# Mutating a helical minibinder against a leucine-rich repeat protein

Target, a leucine-rich repeat domain-containing protein from Segatella copri (possibly a single domain of it): MWCSSLKYIFIPKSVICLNGNPFFKWDGKLECLSPNFIYEDDVLFTKDKSKIFAFRDKNTTSYVIPDYVTSIGERAFYYCSALRSIVIPDSVTSIGKCAFQFCSSLRSLVIPDSVTNIGTLLIVALWQKLSFQIV

Starting binder, 68 residues in three helices: SNELERLEDKQEEYVDKGVKGDPEKYIEELLKELEEVKGEPLTEEERELQRQNLEIEMKVRKRGLEAQ

In silico complex, binder last:
């Protein structure tokens, strides 16, 4: 839970792992000092870039997830309200719980047949008219 | 926020039960939970959309279990 008036948070050098997206309710500036992660273009990855923990560019309207990604983390695209289109490549096998919660402009999500582990994709956002499609 | 977390937990439980048993029953139960959170009945559009999404979620999870 992050109820914070802080403008800046940094991930300390000692951090080895993260549980989901701990920044999902916070819109400040993030810096990553830990060598165990890559924070690049407002996207937080594992060191090998195989997992997206947090996509923080809230102005992006279209995003193609890179094909080196195999896992979309819990709440990774939380509140990406400008996002109208996202492409999930066939490299992705896992989509975390509530990965697209409050993507209020996203109308369709194509889930590739490579995905075999999917967390609850929260449907509570009743103003979120998102239709899932399976290949 | 507590209400959304409770619904999230309920969805996890009922989707699992639907995959293992009676998907129609647990989809209907989840739609009722959504109405409780909304405070009024779902529209036909909302109901159909959420039903389709829950069916896909169950199908993907079943596919993952069969691959193990």
């Amino acid at each position: 839970m992050w109820c914070s008036s802080l403008k800046y948070i940094f991930i300390p050098k000692s951090v080895i792992c993260l549980n989901g997206n701990p920044f999902f309710k916070w819109d400040g500036k993030l810096e990553c000092l830990s060598p165990n992660f890559i924070y690049e273009d407002d996207v937080l990855f594992t060191k090998d870039k195989s997992k997206i923990f947090a996509f923080r560019d809230k102005n992006t309207t279209s995003y193609v997830i890179p094909d080196y990604v195999t896992s979309i983390g819990e709440r990774a695209f939380y509140y990406c309200s400008a996002l109208r289109s996202i492409v999930i490549p066939d490299s992705v096998t896992s989509i975390g719980k509530c990965a697209f919660q409050f993507c209020s402009s996203l109308r369709s999500l194509v889930i590739p047949d490579s995905v075999t582990n999917i967390g609850t994709l929260l449907i509570v956002a009743l103003w979120q008219k998102l239709s899932f499609q399976i290949v | 926020s507590n209400e959304l977390e409770r619904l999230e937990d309920k969805q996890e439980e009922y989707v699992d039960k639907g995959v293992k048993g009676d998907p129609e029953k647990y989809i209907e139960e989840l739609l009722k939970e959504l109405e409780e959170v909304k405070g009024e009945p779902l529209t036909e559009e909302e109901r159909e959309l959420q039903r389709q999404n829950l069916e896909i979620e169950m199908k993907v999870r079943k596919r993952g279990l069969e691959a193990q």

The site lay mostly in loops toward the target's C-terminus. Binder helix 1 met the target's basic Arg75 and Lys97, along with Thr120, Leu122 and Val124, which helix 2 also touched. Helix 3 ran along the target from Pro112 to Ile134, combining hydrophobic packing with hydrogen bonds to the backbone.

Each variant was compared with the incumbent, the best design up to that point. All structures and effects here were computed, and none was confirmed by experiment.

## L7G/E8R/R63Y

Binder Leu7 packed on target Val124, Glu8 formed a salt bridge with target Arg75, and Arg63 hydrogen-bonded to the target backbone at Pro112 and Val115. Replacing all three was predicted to be severely damaging, and no reliable pose emerged. Arginine at position 8 may have been repelled by the basic patch, although glycine also removed packing and tends to loosen helices.

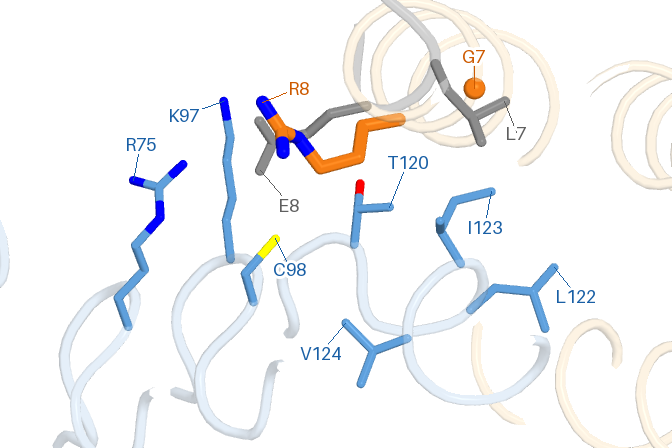
E8R and L7G near target Arg75, Lys97 and Val124, with old side chains gray, new ones orange and target residues blue. Only one of the repeated predictions is pictured each time, with dashes for its possible hydrogen bonds; only those that persist from model to model count as bonds in the text.

## E28Q/E36R

Neither of these helix 2 glutamates had a steady target contact. The modelled interaction got stronger, and this variant became the incumbent. The new residues made no steady contact either, so the contacts did not explain the gain.

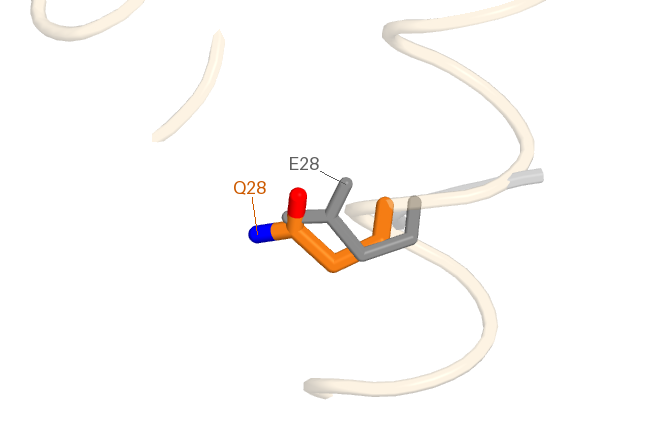
E28Q, with no target residue near enough to be drawn.

## E8Y/I56T/E57Q

In the new incumbent, Glu8 paired with both target Arg75 and Lys97, Ile56 packed on target Phe132 and Gln133, and Glu57 grazed target residues 118–121. The predicted effect was strongly negative. With no trustworthy pose to inspect, the missing charge at position 8 and the smaller, more polar Thr56 were both plausible causes.

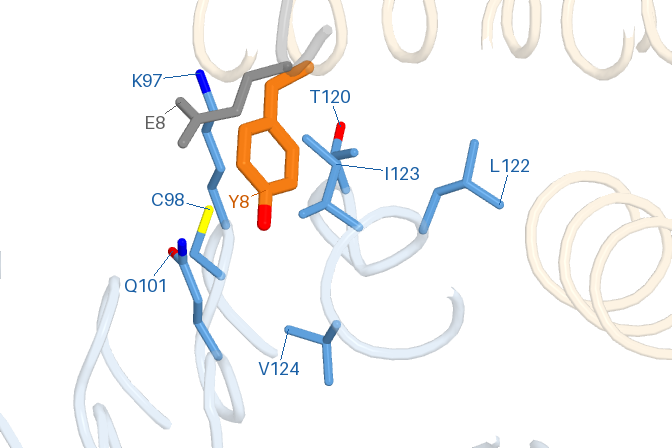
E8Y beside target Lys97, Cys98 and Gln101.

## K59I/R61Y

Binder Lys59 only brushed target Ile134, while Arg61 hydrogen-bonded to target Thr120 and the Ile118 backbone. Predicted binding was weaker. Ile59 packed on Ile134, but Tyr61 held no steady contact, and binder Arg63 lost its bond to target Val115. The added packing apparently could not replace the polar anchoring.

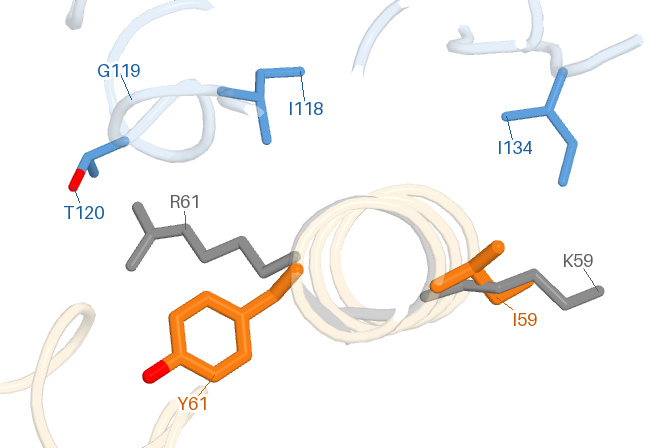
R61Y and K59I with target Ile118, Thr120 and Ile134.

## L7F/Q11E

On helix 1, Leu7 packed on target Leu122, and Gln11 touched target Thr120 and Ile123, hydrogen-bonding to the latter's backbone. The pair was predicted to be deleterious. Phe7 moved to Ile123, Glu11 kept only the Thr120 packing, and binder Arg61 lost its bond to Thr120. Glutamate lacks glutamine's hydrogen-bond donor, which may have contributed.

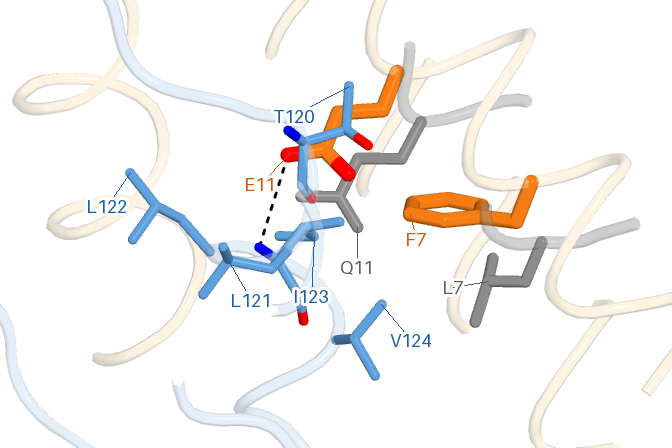
Q11E and L7F along target Thr120 to Val124.

## I56M/E57Y

Binder Ile56 rested on target Phe132 and Gln133, and Glu57 lay at the edge of target residues 118–121. The modelled interaction got much weaker, and the binder could not be placed reliably. A flexible methionine or bulky tyrosine may have fitted poorly, but their effects could not be separated.

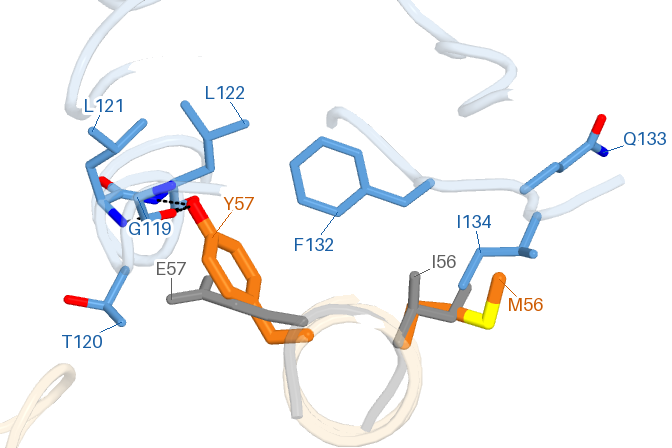
E57Y and I56M near target Thr120, Leu121 and Phe132.

## N53T/E57K

Binder Asn53 hydrogen-bonded to the target backbone at Leu130 and Phe132, while Glu57 made only glancing contact. These mutations were predicted to be highly damaging and left no dependable pose. Threonine lacks the amide that can bridge backbone groups, and the charge reversal at position 57 was another possible cause.

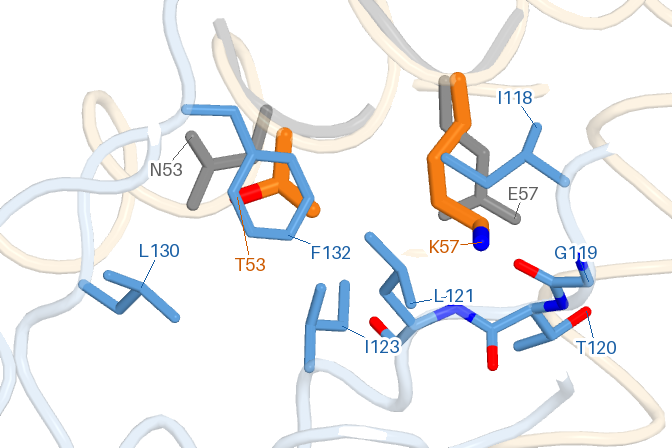
N53T and E57K, laid onto the earlier design's pose, with target Thr120, Leu130 and Phe132.

## L42F/R63K

Leu42, in a binder loop, had no steady partner. Arg63 bonded to the target backbone at Pro112 and Val115 and packed on target Asp113. The predicted effect was negative. Phe42 found no partner, and although Lys63 gained a salt bridge with Asp113, it lost Pro112, while binder Arg61 lost its bond to target Thr120. Keeping the charge had not preserved the surrounding network.

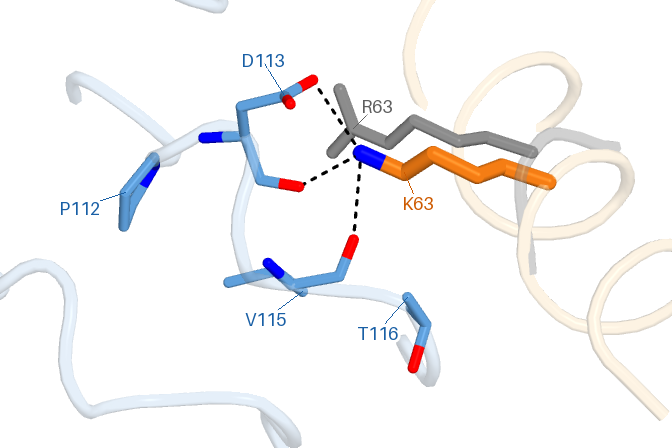
R63K with target Pro112, Asp113 and Val115.

## E8Y/Q11F/N53Y

Binder Glu8 paired with the target's basic patch, while Gln11 and Asn53 bonded to the target backbone. With aromatic rings at all three positions, predicted binding was far weaker. No credible pose remained, perhaps because bulk had replaced polar anchors on two helices at once.

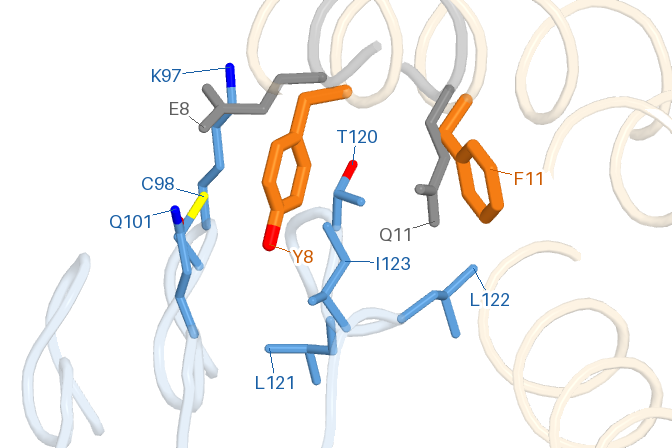
E8Y and Q11F near target Lys97, Thr120 and Ile123.

## E29A/E44P/L49F

Binder Glu29 and Glu44 had no steady contacts, and Leu49 packed on target Lys129, Leu130 and Ser131. The combination was predicted to be highly advantageous, and it became the incumbent.

The pose shifted. Phe49 packed on target Leu106, Arg107, Ser108 and Ile123, a surface that could suit a broad, flat ring. Binder Glu3 and Leu4 gained target Leu130, and Leu4 also reached target Gln101, while Asn53 gave up its backbone bonds. Ala29 and Pro44 made no steady contacts, but indirect contributions remained possible, since proline often suits the start of a helix.

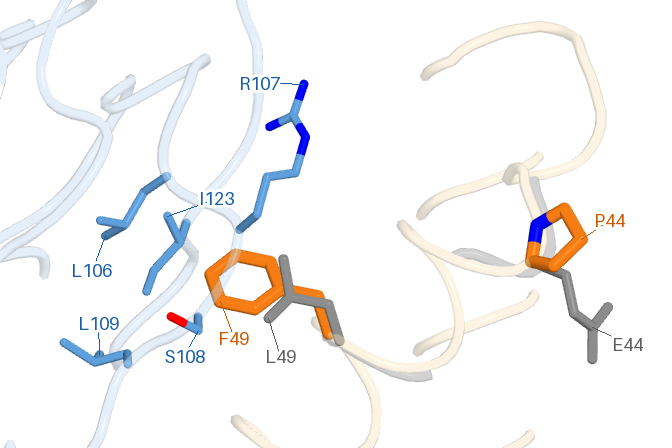
L49F and E44P, with the old binder laid onto the new pose, and target Leu106, Arg107, Ser108 and Ile123.

## L7H/E57V/R61K

Binder Leu7 still packed on target Leu122. Glu57 now packed on target Thr120 and bonded to the Leu121 backbone, and Arg61 bonded to the target's Ile118 backbone. The modelled interaction got considerably weaker. The pose moved, His7 met target Val124, and binder Glu3 and Leu4 lost target Leu130. Lys61 kept its bond, whereas Val57 could only pack, so positions 7 and 57 seemed the likelier causes.

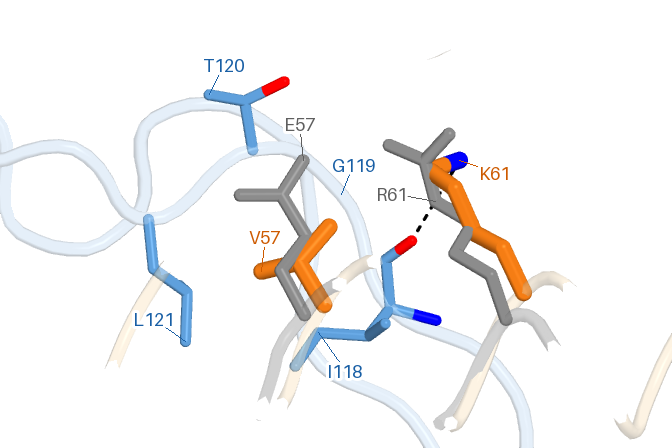
E57V and R61K along target Ile118 to Leu121.

## E8D/F49V/I56L

Binder Glu8 held its salt bridges and a hydrogen bond to target Gln101, Phe49 lay against target residues 106–108, and Ile56 packed on target Ile111. The predicted effect was severely negative, with no convincing pose. Each mutation kept its chemical class, but aspartate reaches less far, valine covers less surface and leucine branches differently. Any of these could have mattered.

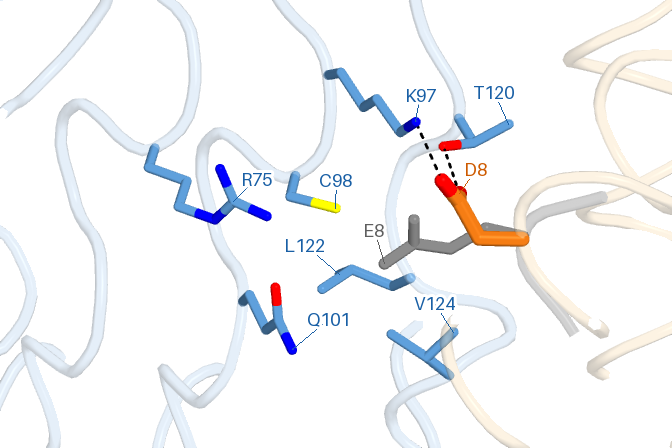
E8D with target Arg75, Lys97 and Gln101.

## V37L/F49W

Binder Val37 packed on target Trp127 and Leu130, and Phe49 on target residues 106–108 and Ile123. Enlarging both was predicted to be neutral, and the incumbent stayed. Leu37 kept the same partners, while Trp49 added target Leu109. Binder Glu3 gained a salt bridge with target Lys129, but both Glu3 and Leu4 lost Leu130. Gains and losses may have balanced.

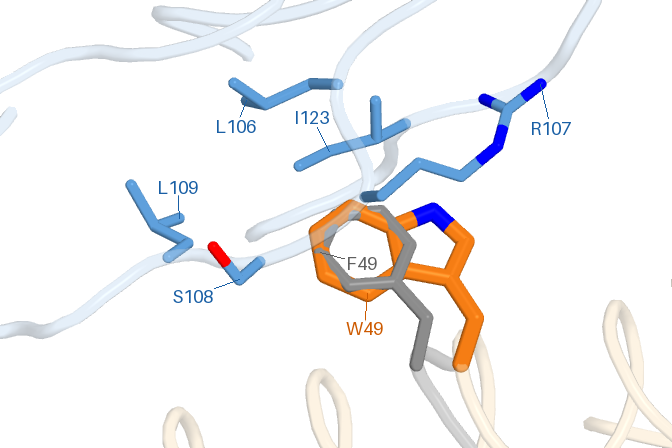
F49W against target Leu106 to Leu109 and Ile123.

## S1A/L4F/Q50N

The backbone of binder Ser1 bonded to target Gln133, Leu4 sat among target Gln101, Phe102, Leu130 and Gln133, and Gln50 bonded to the target's Ile123 backbone. Predicted binding was much weaker. Ala1 lost contact, Phe4 touched only Phe102 and target Val124, and Asn50 merely skimmed target Ala125. The ring may have been too large for leucine's niche, and asparagine too short to reach Ile123.

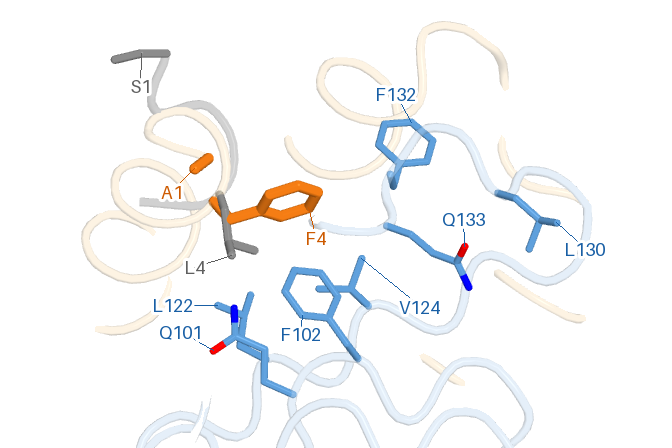
L4F and S1A with target Gln101, Phe102, Leu130 and Gln133.

## Q11M/K38H

Binder Gln11 packed on target Thr120 and Leu122, and Lys38 on target Trp127. The mutations were predicted to be strongly deleterious. Both new residues kept the same partners, although binder Leu4 lost target Gln101 and Gln133. These changes did little to explain so large a drop.

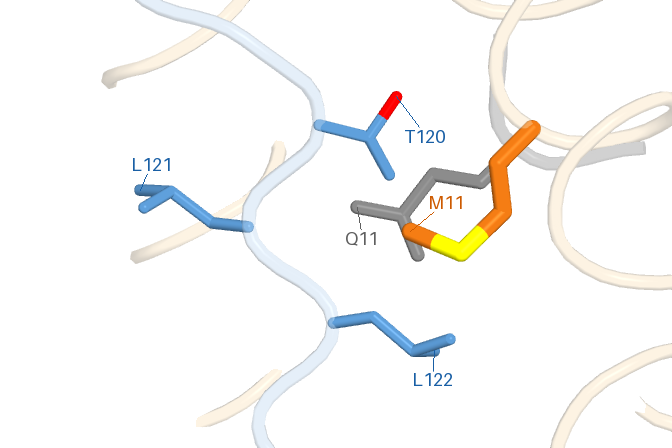
Q11M beside target Thr120, Leu121 and Leu122.

## F49A/R61K

Binder Phe49 covered target residues 106–108 and Ile123, and Arg61 bonded to the target's Ile118 backbone. The modelled interaction got far weaker. Ala49 just grazed target Ser131, and Lys61 only packed on Ile118. The pose shifted, restoring binder Asn53's earlier backbone bonds and pulling Leu4 off target Gln101 and Phe102. This suggested that the ring helped hold the newer pose, though R61K may have shared in the loss.

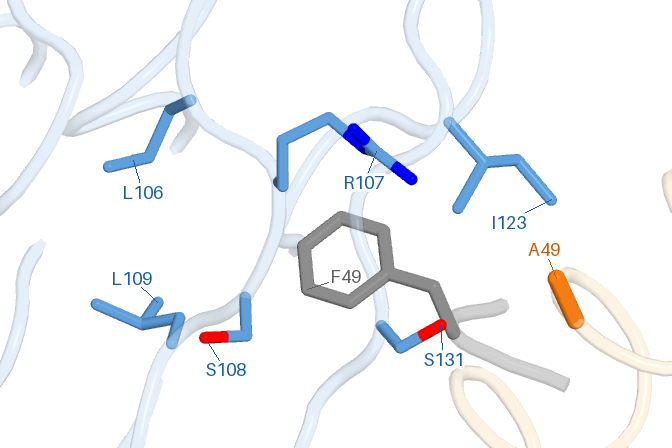
F49A with target Leu106, Ser108, Ile123 and Ser131.

## E3K/L7V/L34N

Binder Glu3, Leu7 and Leu34 packed on target Leu130, Leu122 and Trp127, respectively. Replacing them was predicted to be very damaging. In a shifted pose, Lys3 had no steady contact, Val7 met target Ile123, Asn34 met target Ala125, and binder Leu4 left its niche. Shrinking one leucine and making another polar probably weakened the hydrophobic face, though the charge reversal may also have counted.

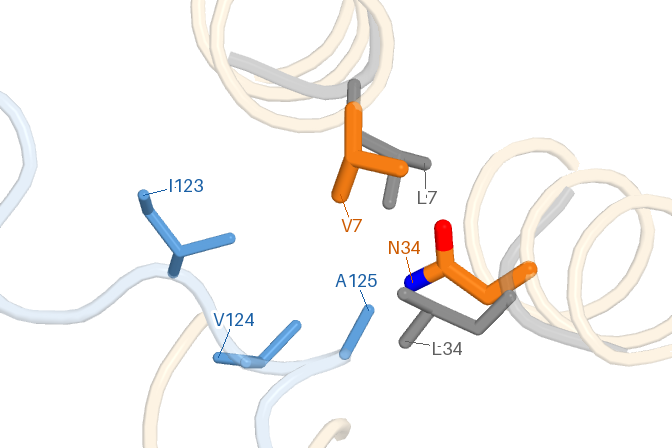
L34N and L7V, with the old binder laid onto the new pose, near target Ile123, Val124 and Ala125.

## The final design

The best design carried E28Q/E29A/E36R/E44P/L49F. Its interface was modelled with confidence, and its predicted binding was far stronger than that of the starting design.

Final sequence: SNELERLEDKQEEYVDKGVKGDPEKYIQALLKELERVKGEPLTPEEREFQRQNLEIEMKVRKRGLEAQ

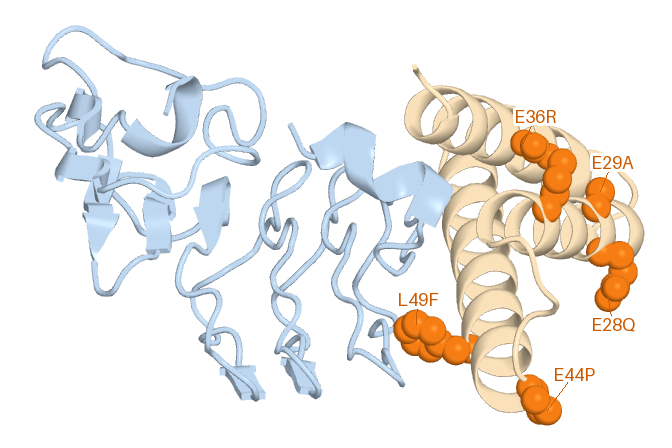
The final complex, with the target pale blue, the binder pale orange and side chains that differ from the start as orange spheres.

## What this target wants from a binder

Every variant combined mutations, so preferences at single positions remain inferences. The predictions favored an aromatic ring at binder position 49, against target Leu106, Arg107, Ser108 and Ile123. Phenylalanine served, tryptophan appeared tolerated, and variants with valine or alanine fared far worse.

They also favored aliphatic packing around it: binder Leu4 between target Phe102 and Leu130, Leu7 on Leu122, Leu34 and valine or leucine at 37 on Trp127, Ile56 on Ile111, and Val60 on target residues 115–118.

The favored polar anchors were long side chains. Binder Glu8 reached target Arg75, Lys97 and Gln101, and no variant that replaced it kept a reliable pose. Binder Gln50, Glu57, Arg61 and Arg63 bonded to the target backbone at Ile123, Leu121, Ile118 and Val115, respectively, with Arg63 also pairing with target Asp113. Binder Gln11 and Glu12 met target Thr120.

The predictions argued against shortening these anchors, exchanging them for rings, placing a positive charge opposite the target's basic patch, or making the hydrophobic face smaller or more polar. Even conservative mutations deserved caution, since variants carrying glutamate-to-aspartate, glutamine-to-asparagine or arginine-to-lysine changes all had weaker predicted binding.